Engineer: The target is acyl carrier protein: MSTGTTSEATPGTASPASPVSPAEIRAFVLAALREMNYDTSEVDDDTPLGPAGADLESLALAELGVRVEERFGVRFEDDEAEQLGTMTVGGFGAAVAARLRAAAAGGPA

The starting minibinder is: PRSERRRFRRRLERALRQFIRRQRGILEEPAGPGPPGPPPPDLIAAILRRRLARYFRFAMGLIAPYFPDFPEEIEEIKDEFLDLIDRQ

Co-folded model of the target and the binder:
């Protein structure tokens, strides 16, 4: 009978299915942009995703958002989705990482 | 009078065609996790419809300013691409 106490008793060892860093998210974002035929050699953390910066196709952000939600299992709120175009690459990666961290543990991991 | 709405509509339609093509390619690719081989066409279409809905969710903040009084035109575009998905 497995009560709330598991036989593993390994506190502090996070499940390997959950740990995703902002750097891993950024790498996924850059790869997605390359698949969408963007040259990422000049894209850095400060590059805006939306029309105010280097976003040559603002609608590529919609595809990026879908790819990120599907890859990482996150959900953006309406106001966050609306603001996607005002984020930088670095800010977006941090926002995704924060969601994953909160979802995975109910707190920091 | 501004023609920005018509220009944006053409840009949106081009982006949607590319999005569906790339997402279909991903779903048909054997490199994904899970069993080898692509999913059945009806499952691919169902997944693409869901991803199209999310695409519009992400893009609505960018789209809506071009269609402030024409929500029907946005729905017309959605319907065109749902039909495209079902025909493939």
């Amino acid at each position: 009978m497995s009560t709330g106490t598991t036989s593993e008793a390994t506190p502090g060892t996070a499940s390997p299915a959950s740990p995703v860093s902002p750097a891993e998210i950024r790498a996924f974002v850059l790869a997605a942009l390359r698949e969408m035929n963007y040259d990422t050699s000049e894209v850095d953390d400060d590059t805006p995703l939306g029309p105010a910066g280097a976003d040559l196709e603002s609608l590529a952000l919609a595809e990026l958002g879908v790819r990120v939600e599907e890859r990482f299992g996150v959900r953006f709120e309406d106001d966050e989705a609306e603001q996607l175009g005002t984020m930088t690459v670095g800010g977006f990666g941090a926002a995704v990482a924060a969601r994953l961290r909160a979802a995975a543990a109910g707190g920091p991991a | 009078p501004r023609s920005e709405r018509r220009r944006f509509r053409r840009r949106l339609e081009r982006a949607l065609r590319q999005f569906i093509r790339r997402q279909r390619g991903i779903l048909e690719e054997p490199a994904g996790p899970g069993p080898p081989g692509p999913p059945p066409p009806d499952l691919i279409a169902a997944i693409l419809r869901r991803r199209l809905a999310r695409y519009f969710r992400f893009a609505m903040g960018l789209i809506a300013p071009y269609f402030p009084d024409f929500p029907e035109e946005i729905e017309e575009i959605k319907d065109e691409f749902l039909d495209l998905i079902d025909r493939q």

Analyst: All structures and binding effects here are computed estimates, untested by experiment.

Engineer: In the binder's first helix, F19 rests against target E63 and V66. Does F19M sacrifice binding strength?

Analyst: Yes, predicted strength falls sharply. Methionine keeps E63 but loses V66, which binder Y55 now touches. A flexible chain probably covers this patch less well than a ring.

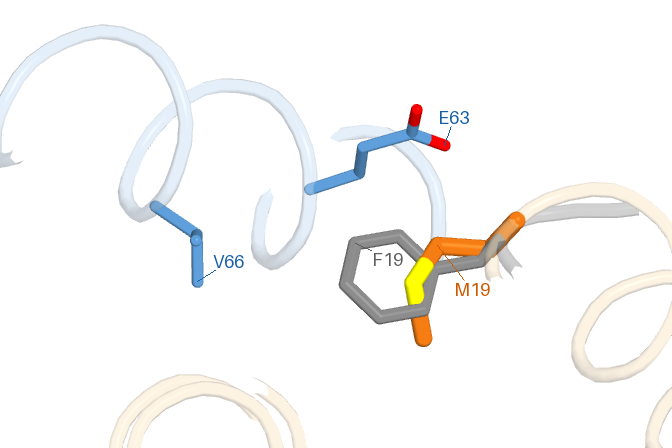
F19M beside target E63 and V66, with the old side chain gray, the new one orange and target residues blue. Each close-up shows one of several predicted models, with close polar atoms joined by dashes; the text follows the consensus of the predictions, so the two can differ.

Engineer: R51, in the binder's second helix, forms a salt bridge with target E70. Briefly: R51Y and binding?

Analyst: It badly impairs predicted binding, and no reliable pose emerges. Tyrosine cannot supply the positive charge that E70 likely favors.

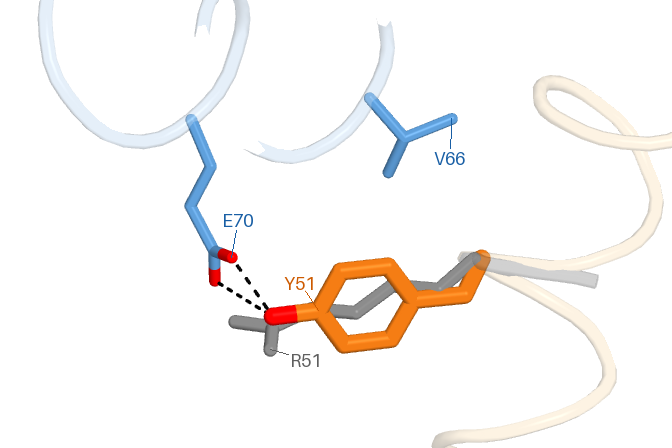
R51Y with target V66 and E70.

Engineer: Binder G34 sits in a loop without steady target contact. Would G34A compromise the hold?

Analyst: Unlikely; the modelled hold tightens, so G34A enters the parent sequence. Alanine makes no steady contact either. It may restrict the loop's flexibility, but the contacts offer no explanation.

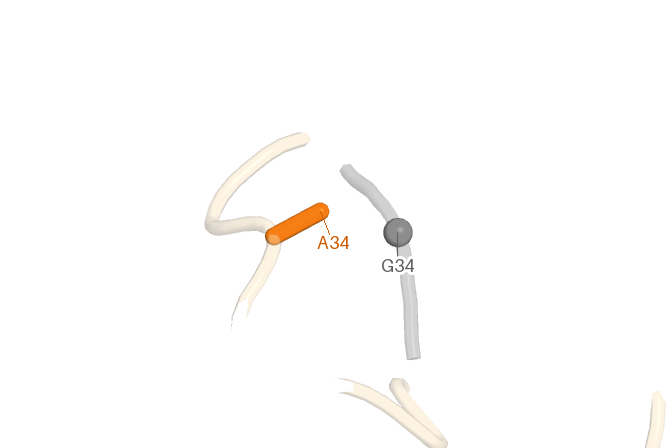
G34A, with no target residue close enough to draw.

Engineer: E28, in the binder's first helix, also lacks steady contact. How would you categorise E28P?

Analyst: Affinity-reducing, by prediction. Proline stays clear of the target, while binder R54 gains a salt bridge to target E70. Proline lacks a backbone hydrogen-bond donor and may disturb the helix.

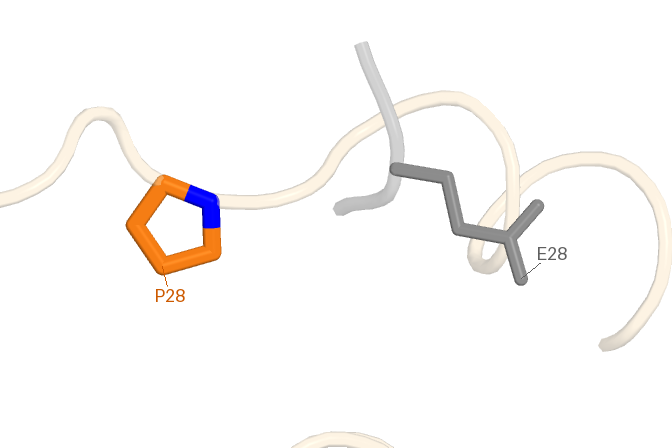
E28P, with the old binder laid onto the new pose and no target residue close enough to draw.

Engineer: Back to binder F19, against target E63 and V66. Is binding preserved, improved or reduced following F19R?

Analyst: Greatly reduced, in the model. Arginine touches V66 and bridges to E63 and E70, but binder R51 loses its own E70 bridge. Binder A15 and R22 also lose contact with target L59 and M36, respectively. The new charge pairs seem to cost more than they return.

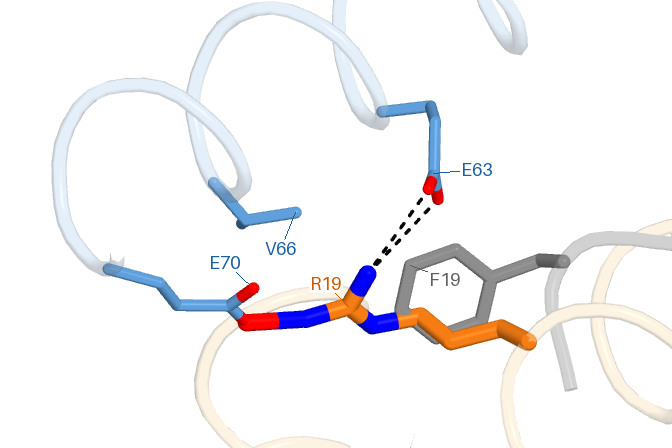
F19R with target E63, V66 and E70.

Engineer: Binder R54, in the second helix, pairs with target E69 near the like-charged R75. Does R54W sacrifice strength?

Analyst: Yes, a large loss is predicted, with no dependable pose. Tryptophan removes the repulsion but also the salt bridge, which probably matters more.

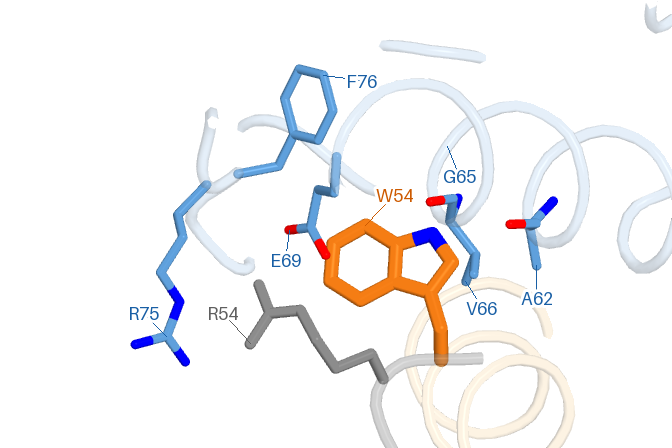
R54W with target residues including E69, R75 and F76.

Engineer: Further along that helix, F58 nestles among target A62, G65, V66, E69, F76, A81 and L84. What does F58H do to binding?

Analyst: It has little predicted effect, and the parent sequence stays. Histidine retains A62, E69 and A81 and hydrogen-bonds to E69, while binder R54 adds a bridge to target E70. These polar gains may offset the lost packing.

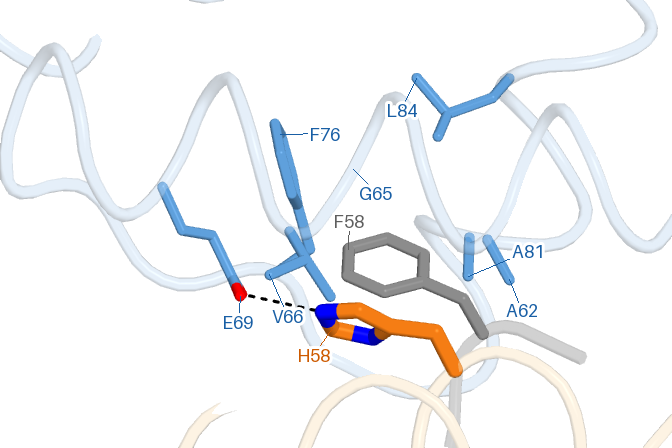
F58H with target residues including A62, E69 and A81.

Engineer: Binder R11 grazes target L56 and L59, and binder A59 grazes target L59 and A62. Binder R22 touches target M36 and bridges to E63, near R67. Would R11I, R22M and A59M together compromise the hold?

Analyst: Yes, likely severely; the model finds no convincing pose. Removing two positive charges facing an acidic target could be responsible, but no substitution is isolated.

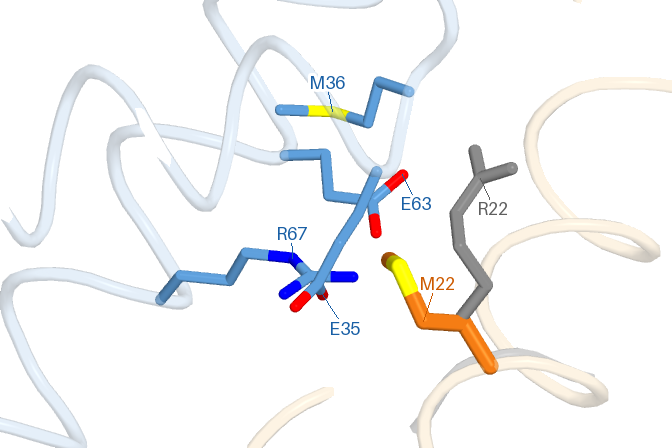
R22M with target E35, M36, E63 and R67, the variant laid onto the earlier design's pose.

Engineer: In the parent sequence, R51 touches target V66 as well as bridging to E70. Which category fits R51N?

Analyst: Affinity-reducing, as computed. Asparagine keeps V66 but loses E70, which binder R54 picks up. Together with the tyrosine result, this suggests position 51 needs a long, positive side chain.

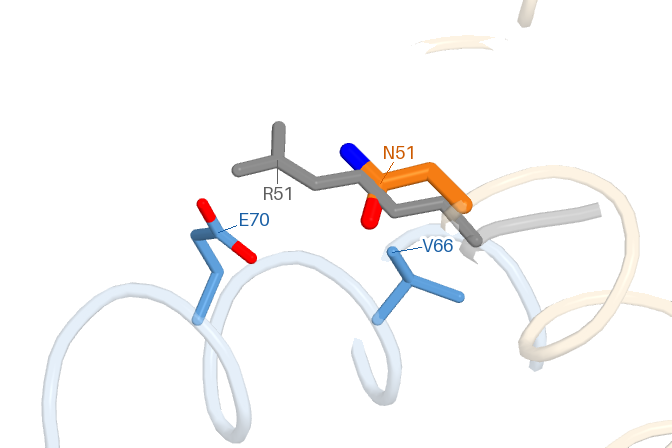
R51N with target V66 and E70.

Engineer: Binder R54 pairs with target E69, F58 fills the pocket around target V66 and F76, and A59 skims target L59 and A62. How does binding fare with R54N, F58V and A59F?

Analyst: It is predicted to drop steeply. N54 hydrogen-bonds to target R75 instead, V58 reaches only target A62, and F59 meets target S58, L59 and A62. Binder L12 loses target L59. The missing bridge, emptier pocket and added bulk could each contribute.

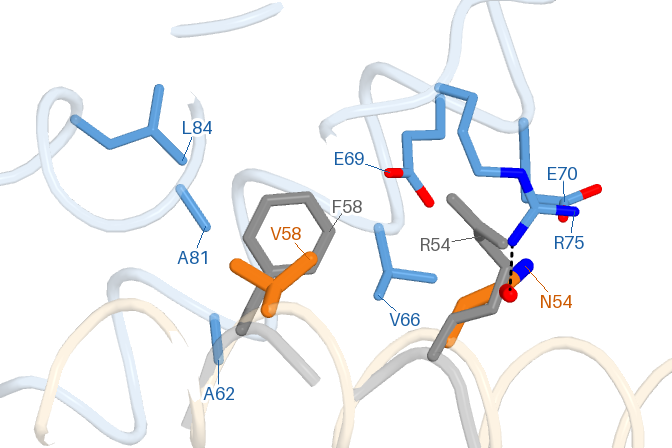
F58V and R54N with target residues including A62, E69 and R75.

Engineer: Binder F19 covers target E63 and V66, G61 brushes target E82, and L62 touches target S58. Do F19Q, G61S and L62Y sacrifice strength?

Analyst: Yes, heavily by prediction, leaving no trustworthy pose. Earlier replacements of F19 make glutamine a suspect, though the other substitutions may share the blame.

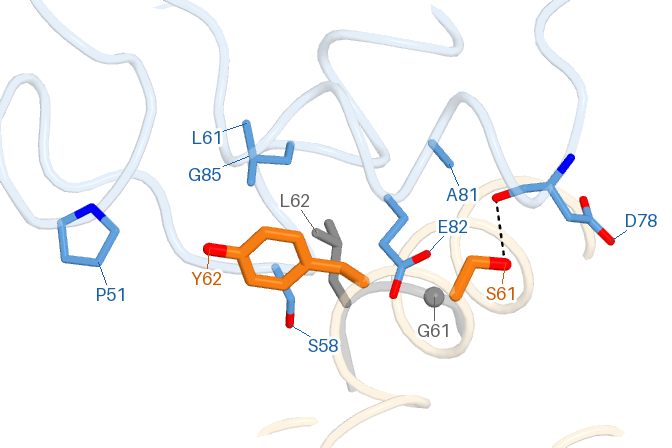
L62Y and G61S with target residues including S58, L61 and E82.

Engineer: Binder R54 and R57 bridge to target E69 and D78, respectively, beside F58 in its pocket. Briefly: R54A, R57Y and F58L, and binding?

Analyst: Strongly impaired, the model suggests. A54 hardly reaches the target, Y57 touches target E77 and hydrogen-bonds to D78, and L58 keeps much of the pocket but loses target E69 and L84. Giving up both salt bridges is a plausible cause.

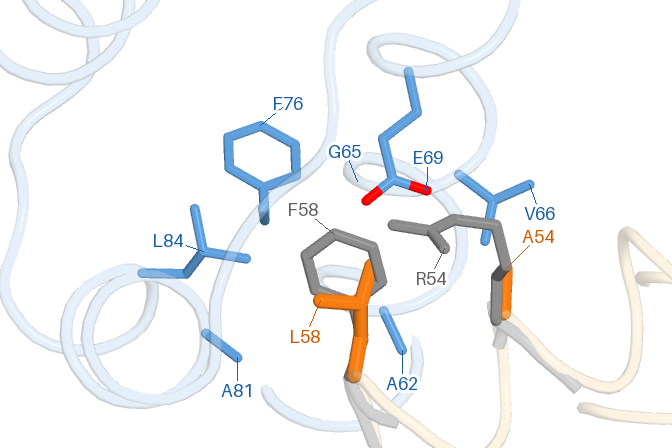
F58L and R54A with target residues including V66, E69 and F76.

Engineer: Binder F58 occupies that pocket, while G61 and I63 only skim target E82 and L59, respectively. Would F58L, G61A and I63F loosen the hold?

Analyst: Unlikely; the modelled hold stays about the same, and the parent sequence is retained. L58 contacts target A62, G65 and V66, A61 grazes target D78, A81 and E82, and F63 meets target S58. Leucine seems tolerable with the arginines intact, although its companions may compensate.

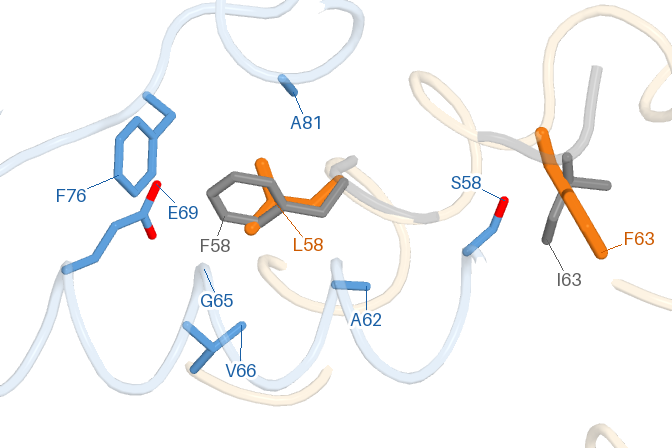
F58L and I63F with target residues including S58, A62 and V66.

Engineer: Binder F8 has no steady contact in the parent sequence, A15 touches target L59, and F58 sits in the pocket. Categorise F8V, A15L and F58R together.

Analyst: Strongly affinity-reducing in the prediction, with no credible pose. Arginine may suit the largely nonpolar pocket poorly, or leucine may crowd target L59; this variant cannot distinguish them.

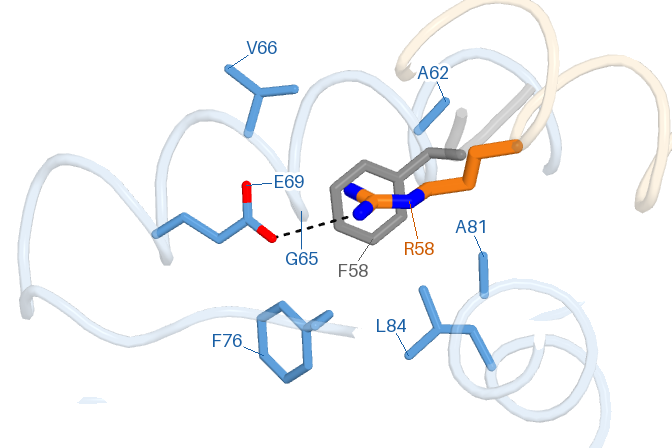
F58R with target residues including V66, F76 and L84.

Engineer: Binder L27 in the first helix and P71 in the third lack steady contacts, and G61 brushes target E82. Is binding preserved, improved or reduced following L27I, G61A and P71A?

Analyst: Improved, by prediction, and all three join the parent sequence. A61 settles against target A81, and binder I63 gains target S58, while I27 and A71 make no steady contact. Alanine may add packing and steady the helix, but G61A also appeared in a neutral variant, so it cannot take sole credit.

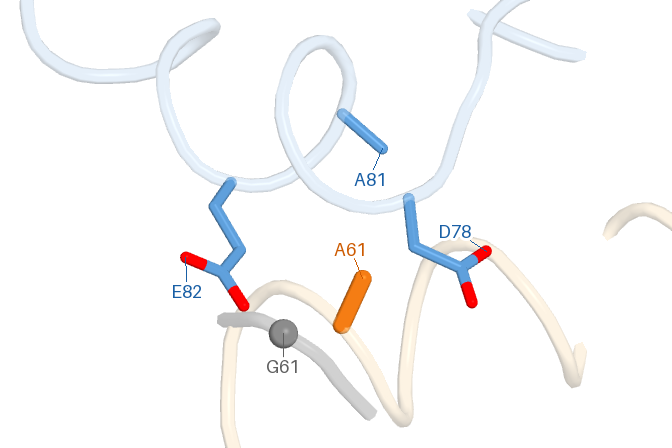
G61A with target D78, A81 and E82.

Engineer: Binder R22 touches target M36 and bridges to E63, A59 grazes target L59 and A62, and I63 touches target S58. Do R22K, A59F and I63L sacrifice strength?

Analyst: Yes, the computed loss is large. K22 loses M36 and E63 yet remains near the target's positive R67. F59 contacts target S58 and L59, and L63 keeps S58. Binder L12 loses target L59, as in the earlier A59F variant, so crowding may compound the lost bridge.

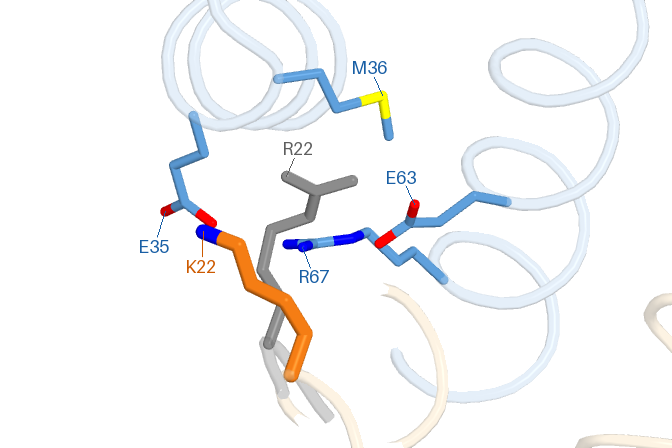
R22K with target E35, M36, E63 and R67.

Engineer: Which design is best overall?

Analyst: The one carrying L27I, G34A, G61A and P71A, predicted to bind far better than the start: PRSERRRFRRRLERALRQFIRRQRGIIEEPAGPAPPGPPPPDLIAAILRRRLARYFRFAMALIAPYFPDFAEEIEEIKDEFLDLIDRQ

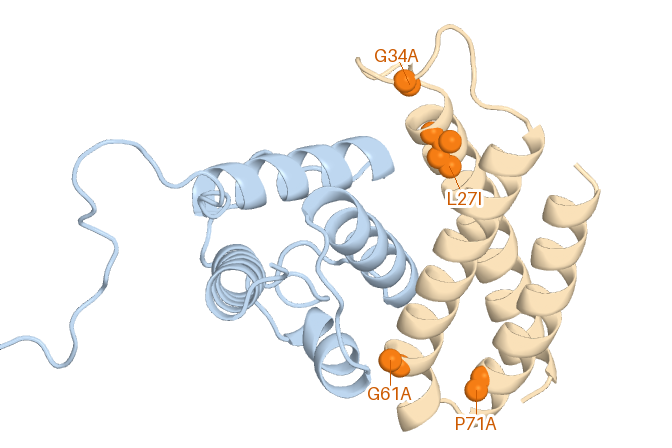
The final complex, with the target pale blue, the binder pale orange and side chains that differ from the start as orange spheres.

Engineer: What does this target want from a binder?

Analyst: The predictions favor nonpolar packing flanked by arginines. Binder L12 and A15 cover target L59, F19 covers target E63 and V66, and Y55 lies against target A62 and E63. F58 fills the pocket, where histidine, or leucine in one combination, is tolerated. Nearby, A61 meets target A81, and L62 and I63 meet target S58.

Binder arginines 11, 22, 51, 54 and 57 pair with target E57, E63, E70, E69 and D78, respectively; only 51 and 54 have support from single substitutions. The predictions argue against removing those charges, replacing F19 or putting proline at 28, and, less certainly, against bulk at binder position 59. They favor modest substitutions around an intact core.